Tuning a minibinder against a Xanthomonadaceae protein-tyrosine-phosphatase

The starting design is a 73-residue minibinder that lays two helices across a patch made mostly of loops on its target, a protein-tyrosine-phosphatase from Xanthomonadaceae. All structures and outcomes here are computed, and none has been confirmed by experiment.

Starting design: QEEENLSEEERKDRRVSRGVSKAIRKYYAKKGKDGFSDKIQQKLKEFYDSELDDPEDEAAIEAAVEKLLAALQ

Target: MTHRLLIVCKGNICRSPMAEAIVRARLLRPGMQVASAGLAAMRGFPIDPKAQAALAAHGYDGSDHIARQATKVLMQQSDLVLAMEQRQVAAVLALCPTLRGRVCMLSHWQDGSDIEDPYGRDQRAFDIAFERIESCIRDWRTKL

Predicted starting complex, target first:
């Protein structure tokens, strides 16, 4: 049973904040914590406005999000780390080999494919990323 | 509650991040969000590389970053 869930992406302003908001709204239980971070974080930035717009359109909220770096300590304290891209899974394992068996793709229970970075693109790219992220998270409900 | 269980290093990082975020949000309120995120990120690299070795006060961090961002036009 997962107590500390960490969701990572690159910048921690688009994909992982959307995932964190969805998990917090739908999957949290007493004693469980969810956080997100970036492997190359835009530290201090709020959620991207297009990511927040995608969340808000579906009843979620990421407006309090503050981007932060996925440090070794933060990752090592987590029971499970979920990443958006296979190269991010590899990067986490390179930094924290002790996380072997506790790091996988958000899309693990689907096709295991990367969730593309919408940063710098239009609202449609954010909406597609949101829909994919929400779909993946539904499949995690019975696994956490 | 969550901060009570964090290491001192993580508590410091959160304090810095909150101060920086407040400054960015104020900047966005004045100038708008479009076209400035990359410039802000580049400018903040100077902040993260150089200035506050002992970030005890969130308000002081916010003020320092506001001053730095004021240089963007």
């Amino acid at each position: 049973m997962t107590h500390r869930l960490l969701i990572v992406c690159k910048g921690n302003i688009c994909r992982s904040p959307m995932a964190e908001a969805i998990v917090r709204a739908r999957l949290l239980r007493p004693g469980m914590q969810v956080a997100s971070a970036g492997l190359a974080a835009m530290r201090g930035f709020p959620i991207d406005p297009k990511a927040q717009a995608a969340l808000a359109a579906h009843g979620y909220d990421g407006s309090d999000h503050i981007a932060r770096q996925a440090t070794k300590v933060l990752m090592q304290q987590s029971d499970l780390v979920l990443a958006m891209e296979q190269r991010q899974v590899a990067a986490v394992l390179a930094l924290c080999p002790t996380l072997r068996g506790r790091v996988c793709m958000l899309s693990h229970w689907q096709d295991g494919s990367d969730i593309e970075d919408p940063y710098g693109r239009d609202q449609r790219a954010f909406d597609i990323a949101f829909e994919r992220i929400e779909s993946c998270i539904r499949d995690w409900r019975t696994k956490l | 509650q969550e901060e009570e269980n964090l290491s001192e290093e993580e508590r410091k990082d959160r304090r810095v991040s909150r101060g920086v975020s407040k400054a960015i949000r104020k900047y966005y309120a004045k100038k708008g969000k479009d076209g400035f995120s990359d410039k802000i990120q580049q400018k903040l690299k100077e902040f993260y590389d150089s200035e506050l070795d002992d970030p005890e006060d969130e308000a002081a961090i916010e003020a320092a970053v506001e001053k730095l961002l004021a240089a963007l036009q």

On the binder's first helix, V20 and S21 meet target G44, R18 and S21 lean on target I66, and I24, R25 and Y28 gather around target P46. From the second helix, I40, Q41 and L44 cover target F45, while D38 hydrogen-bonds to target Y119 and Y48 lies along target R43. Every swap is made in the binder, on the running best, which is at first this design.

1. Problem: Binder R18 rests against target I66. How does R18L fare? Solution: It ranks far worse, and the binder can no longer be placed with confidence. Leucine looks like a natural partner for isoleucine, so the loss suggests that arginine's reach or charge matters here.

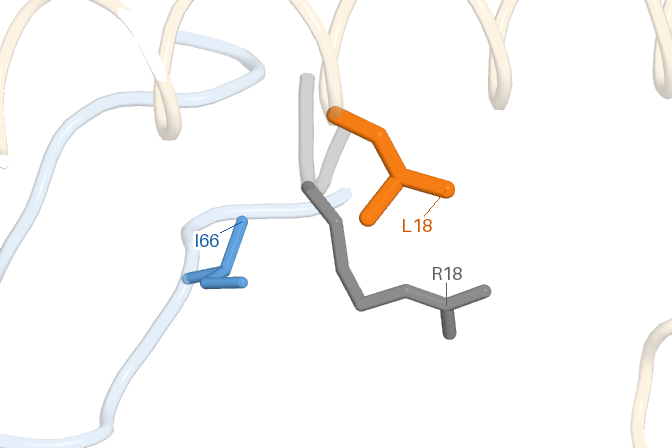
R18L beside target I66, with the old side chain in gray, the new one in orange and target residues in blue. These views use one predicted model apiece and draw its polar contacts as dashes; the text counts only contacts that most of the models share.

2. Problem: Binder R18 touches target I66, and Y48 lies against target R43 and hydrogen-bonds to its backbone. What happens with R18K and Y48K together? Solution: The variant ranks lower and has no dependable pose. Lysine keeps the charge at position 18, but at 48 it removes a ring and puts a positive charge near an arginine. Either swap could be responsible.

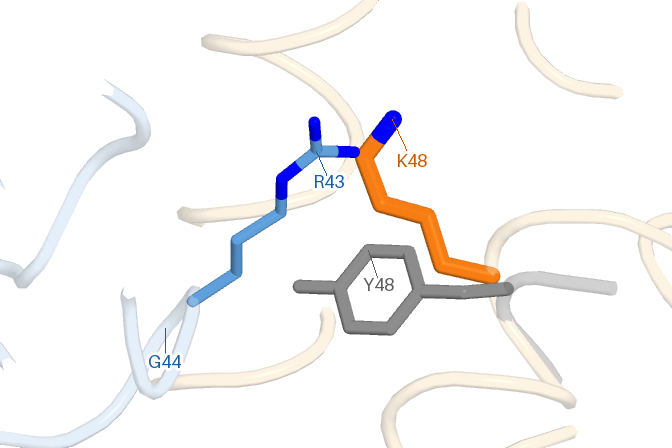
Y48K with target R43 and G44.

3. Problem: Binder R25 sits against target P46 and hydrogen-bonds to the backbone of target S63 and H65. Where does R25Y rank? Solution: Far lower, with its placement uncertain. Tyrosine can stack on proline, but its hydroxyl probably cannot replace the spread of hydrogen-bond donors that arginine offers to a loop backbone.

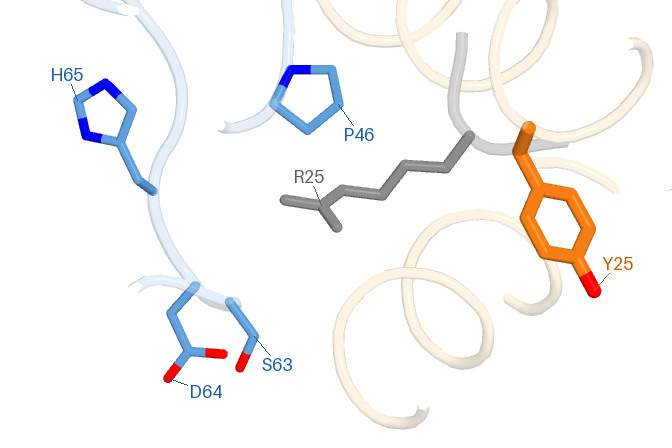
R25Y among target P46, S63, D64 and H65.

4. Problem: Binder E10, on the first helix, only grazes target V73. What does the charge reversal E10K do? Solution: It ranks far worse, and no reliable pose emerges. So faint a contact does not explain the drop, though lysine may be unwelcome near a target stretch that carries R68 and K72.

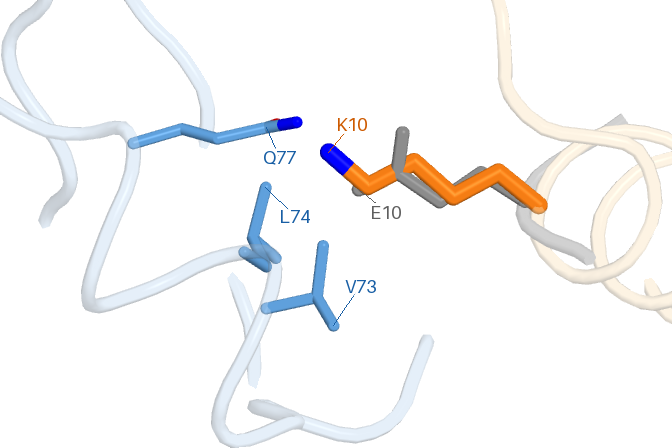
E10K laid onto the earlier design's pose, near target V73, L74 and Q77.

5. Problem: Binder Y48 contacts target R43 through both packing and a backbone hydrogen bond. How does Y48E compare? Solution: This variant ranks far lower and lacks a well-defined pose. Glutamate could in principle pair with arginine, but that apparently does not make up for tyrosine's broad ring and hydroxyl.

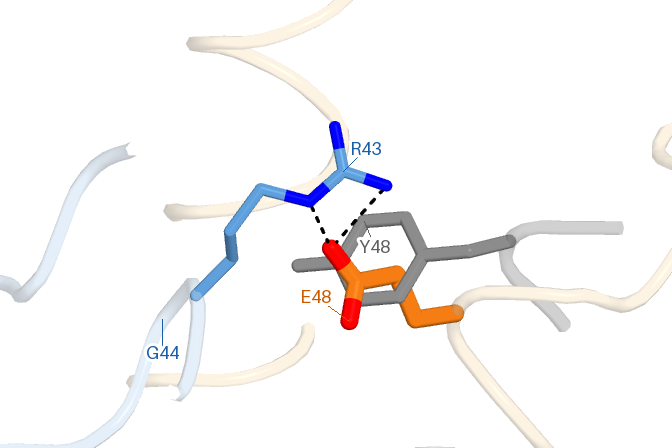
Y48E next to target R43 and G44.

6. Problem: On the binder's second helix, D38 hydrogen-bonds to target Y119 and L44 presses on target F45. What follows from D38W with L44V? Solution: The pair ranks far worse, leaving the binding mode unresolved. Tryptophan puts bulk at a small polar site and valine shortens a hydrophobic contact, but their effects cannot be separated.

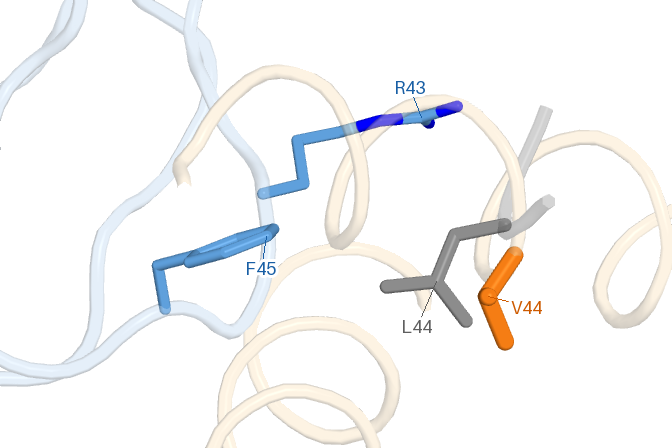
L44V laid onto the earlier design's pose, with target R43 and F45.

7. Problem: Binder E2 has no lasting contact with the target, whereas Y48 bonds to the backbone of target R43. How do E2K and Y48F fare? Solution: They rank far lower, without a trustworthy pose. Phenylalanine keeps the ring but lacks the hydrogen-bonding hydroxyl, a plausible cost, although the charge reversal at position 2 may also contribute.

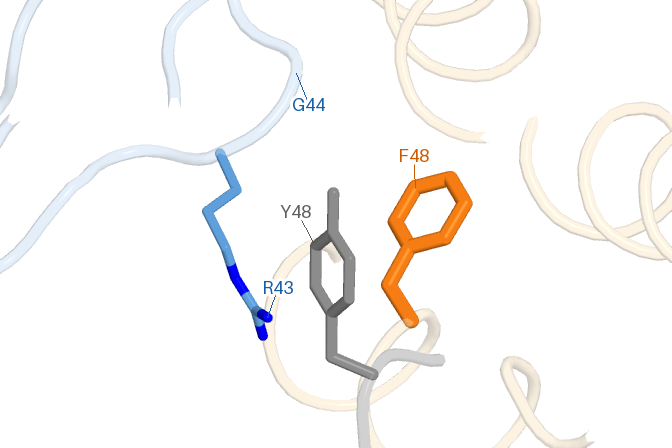
Y48F laid onto the earlier design's pose, beside target R43 and G44.

8. Problem: Binder E2 makes no consistent contact, and L44 helps cover target F45. What is the effect of E2Q with L44R? Solution: The variant ranks far worse and cannot be positioned reliably. A charged group in the hydrophobic cluster around target F45 is the likelier cause, though neither swap is tested alone.

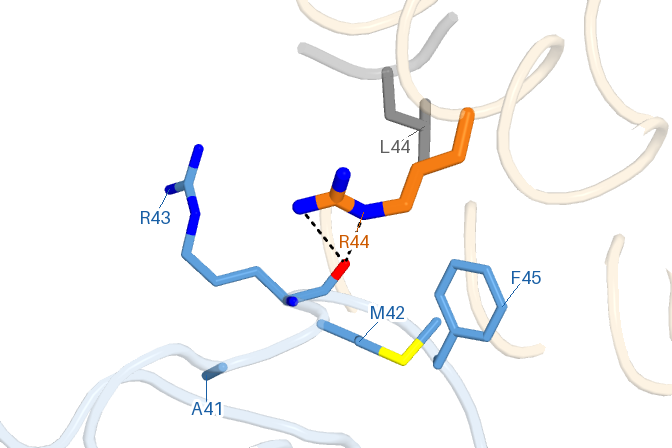
L44R with target A41, M42, R43 and F45.

9. Problem: Binder V20 lies against target G44, and Y48 against target R43. Where do V20F and Y48F leave the design? Solution: It ranks far lower, with no clear placement. Glycine lets a helix approach closely, so phenylalanine at position 20 may crowd the loop. The missing hydroxyl at 48 is another candidate.

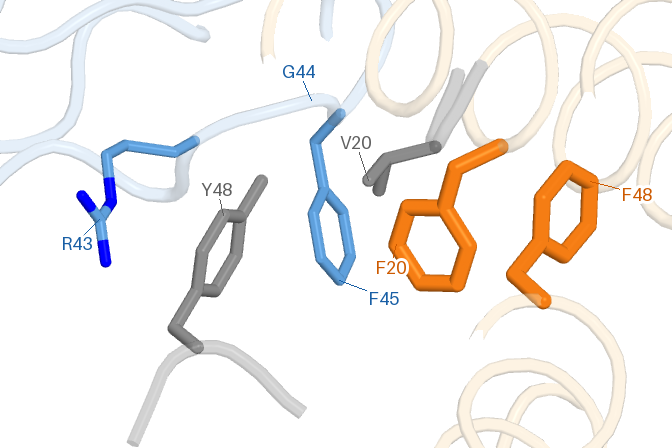
V20F and Y48F around target R43, G44 and F45.

10. Problem: Binder R25 bonds to the backbone of target S63 and H65, and Y48 to that of target R43. What comes of R25S with Y48E? Solution: This combination ranks far worse, and its pose is uncertain. Serine is probably too short to bridge to the loop, but Y48E alone already causes a large drop, so the cost of R25S is unknown.

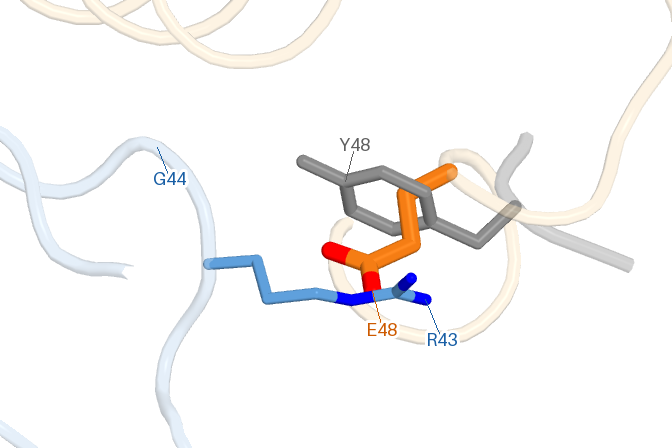
Y48E laid onto the earlier design's pose, with target R43 and G44.

11. Problem: Binder Y28, late in the first helix, rests on target P46. How does Y28M fare? Solution: It ranks far better and becomes the running best. M28 only brushes target P46, and the binder shifts. Binder E9 now lies against target T71, E10 hydrogen-bonds to that threonine, and D13 bonds to the backbone of target Q69. Meanwhile binder R18 leaves target I66, and Q41 leaves target M42. The slimmer, flexible side chain probably lets the helix settle so that its other end engages.

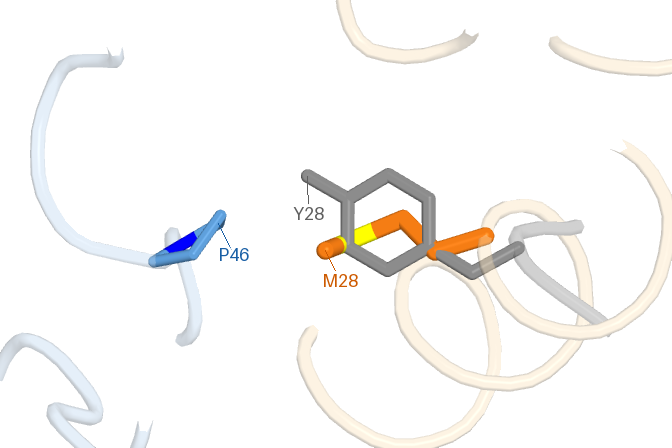
Y28M near target P46, with the old binder laid onto the new pose.

12. Problem: In the running best, binder E10 pairs with target R68 and bonds to target T71, while D13 forms salt bridges with target R43 and R68 and bonds to the backbone of target Q69. What do E10T and D13N do? Solution: The variant ranks far lower. Neither new residue holds a contact, and binder E9 comes away from target T71. The target arginines seem to need acidic partners, though the share of each swap is unknown.

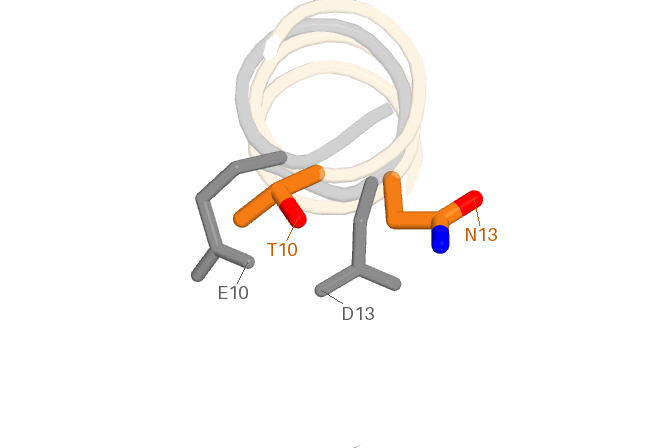
D13N and E10T, with the old binder laid onto the new pose and no target residue near enough to draw.

13. Problem: Binder L6 touches target K72 and V73, and D13 engages target R43, R68 and Q69. Where does L6W with D13Q rank? Solution: Far lower, in a shifted pose. W6 moves to target R4, A35 and L74, and Q13 merely skims target T71. Some contacts form elsewhere, but binder E9, V16 and S17 lose theirs with target T71, R43 and A67, and binder R14 nears the like charge of target R68. Added bulk, lost charge or both may displace the helix.

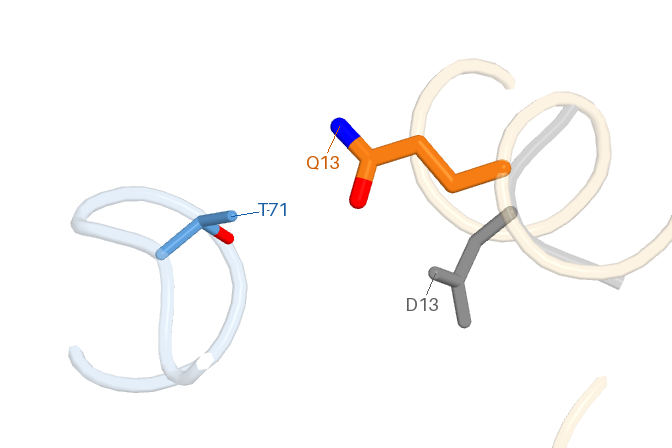
D13Q near target T71, with the old binder laid onto the new pose.

14. Problem: On the binder's second helix, Q42 grazes target Y119 and K45 lies against target M42 and Y119. What happens with Q42Y and K45V? Solution: Together they rank far worse and yield no dependable pose. Valine lacks lysine's reach and suits a helix less well, while tyrosine adds bulk at the rim, so either could be at fault.

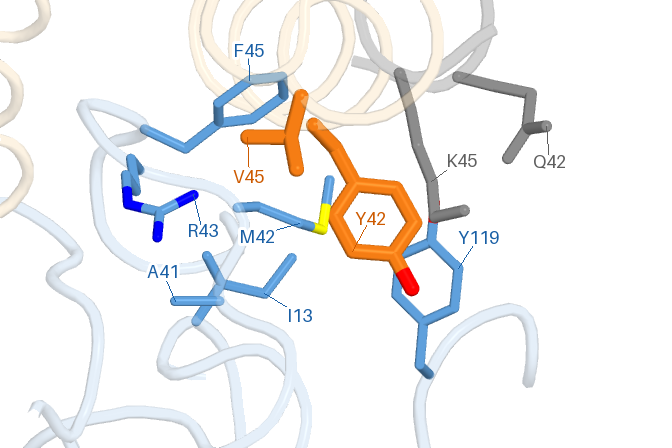
K45V and Q42Y laid onto the earlier design's pose, with target I13, A41, M42, R43, F45 and Y119.

15. Problem: Binder K45 stretches along target M42 and Y119. How does K45Q compare? Solution: It ranks far lower. Q45 keeps target M42 and hydrogen-bonds to target R43, and the pose shifts, adding packing from binder I24, M28 and Q41. However, binder E9 and E10 lose target T71, and D13 loses its salt bridge to target R43. The local gains appear to be outweighed by losses along the first helix.

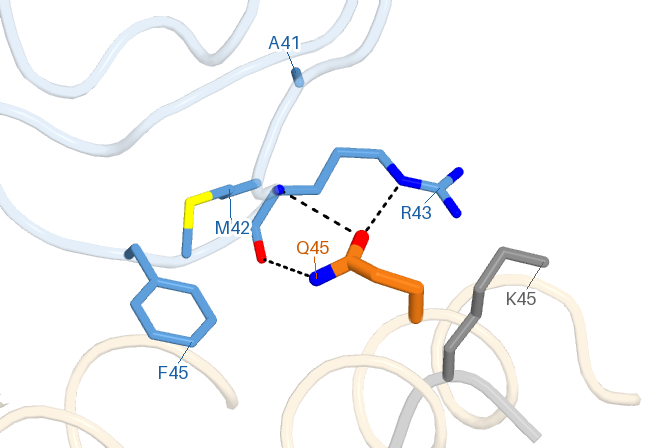
K45Q with target A41, M42, R43 and F45, the old binder laid onto the new pose.

16. Problem: Binder Q42 makes only glancing contact with target Y119. What does Q42E do by itself? Solution: The variant ranks far worse. E42 finds no stable partner, and binder S17 and Y48 lose their hydrogen bonds to the backbone of target A67 and A41, respectively. The added negative charge may be unfavorable here, but the contacts do not clearly explain so large a drop.

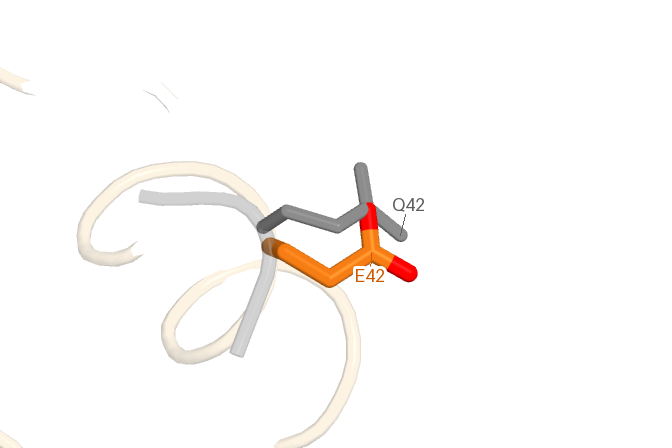
Q42E, with the old binder laid onto the new pose and no target residue close enough to show.

17. Problem: Binder S17, on the first helix, bonds to the backbone of target A67, while F47, on the second, has no regular target contact. How do S17T and F47L fare? Solution: The variant ranks higher, and both swaps join Y28M in the running best. T17 lightly touches target R43, G44, I66, A67 and R68 without the old hydrogen bond, and L47 stays off the interface. Binder K45 loses target Y119, and Y48 its bond to target A41. These contacts do not explain the gain. Threonine may fill a small hollow, or leucine may adjust the binder's own packing.

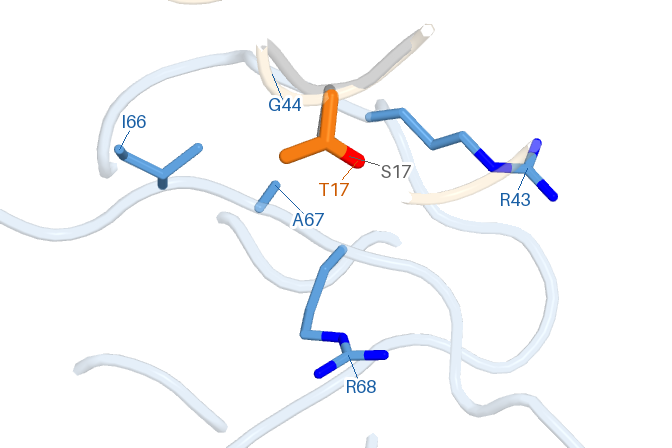
S17T among target R43, G44, I66, A67 and R68.

18. Problem: Binder E9 lies against target T71 and hydrogen-bonds to the backbone of target K72. Where does E9D rank? Solution: Lower than the running best. D9 keeps no lasting contact with the target. Aspartate has the same charge but is one carbon shorter, which suggests that this position depends on reach.

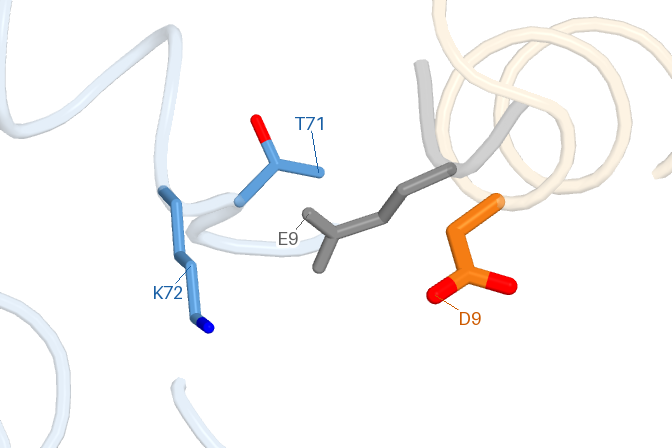
E9D beside target T71 and K72.

19. Problem: Binder F36, in the loop between the two helices, rests on target F45 and P46. What follows from F36L? Solution: It ranks far worse. L36 retains only target P46, binder K45 also loses target F45, and binder R25 loses its bonds to the backbone of target S63 and H65. The aromatic ring probably completes the hydrophobic cluster and steadies the contacts around it.

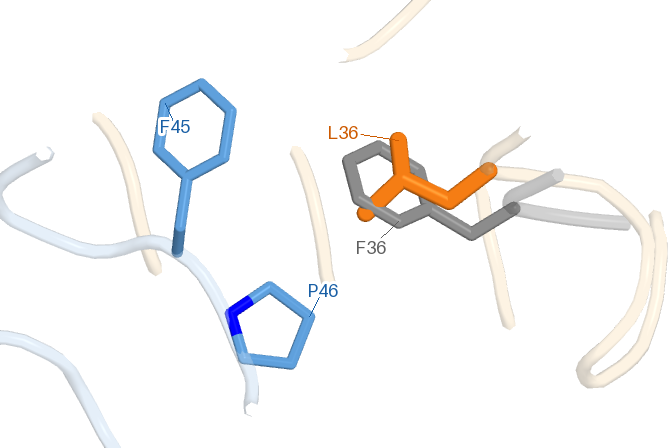
F36L with target F45 and P46.

The overall best is variant 17, which carries S17T, Y28M and F47L. It ranks far better than the starting design, and its interface is predicted with confidence.

Final design: QEEENLSEEERKDRRVTRGVSKAIRKYMAKKGKDGFSDKIQQKLKELYDSELDDPEDEAAIEAAVEKLLAALQ

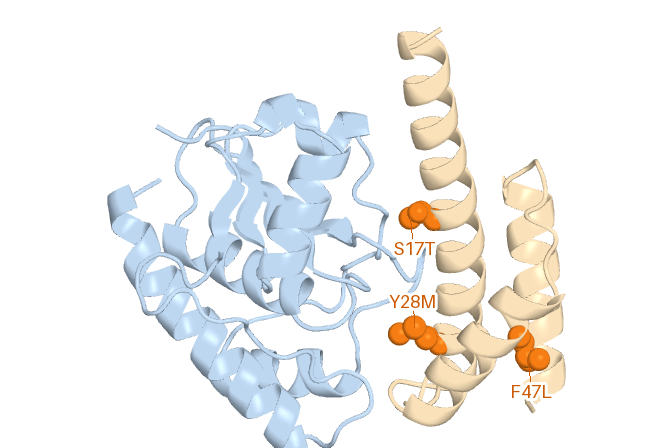
The whole final complex, with the target in pale blue, the binder in pale orange and side chains that differ from the start as orange spheres.

The predictions favor a binder that wraps target F45 and P46 in nonpolar surface. Binder I24 and an aromatic F36 touch both, while V20, L44 and the long side chains of Q41 and K45 close around target F45. Small residues at binder positions 17, 20 and 21 sit near target G44. At the rim, binder R25 supplies hydrogen bonds to the backbone of target S63 and H65, Q41 bonds to target D48, and D38 pairs with target K50, although it also lies near the like charge of target D48.

They also favor an acidic patch early in the first helix: a full-length glutamate at binder position 9 for target T71 and K72, E10 for target T71, and D13 for target R43 and Q69. At binder position 28, methionine is preferred to tyrosine, apparently because it lets this patch engage. The changes to avoid, as modelled, are neutralizing or reversing the patch's charge, shortening binder E9, removing the ring of F36, replacing K45 with glutamine and making position 42 acidic. In the starting pose, R18L, R25Y and Y48E are each costly as well, though none is retested after the binder shifts.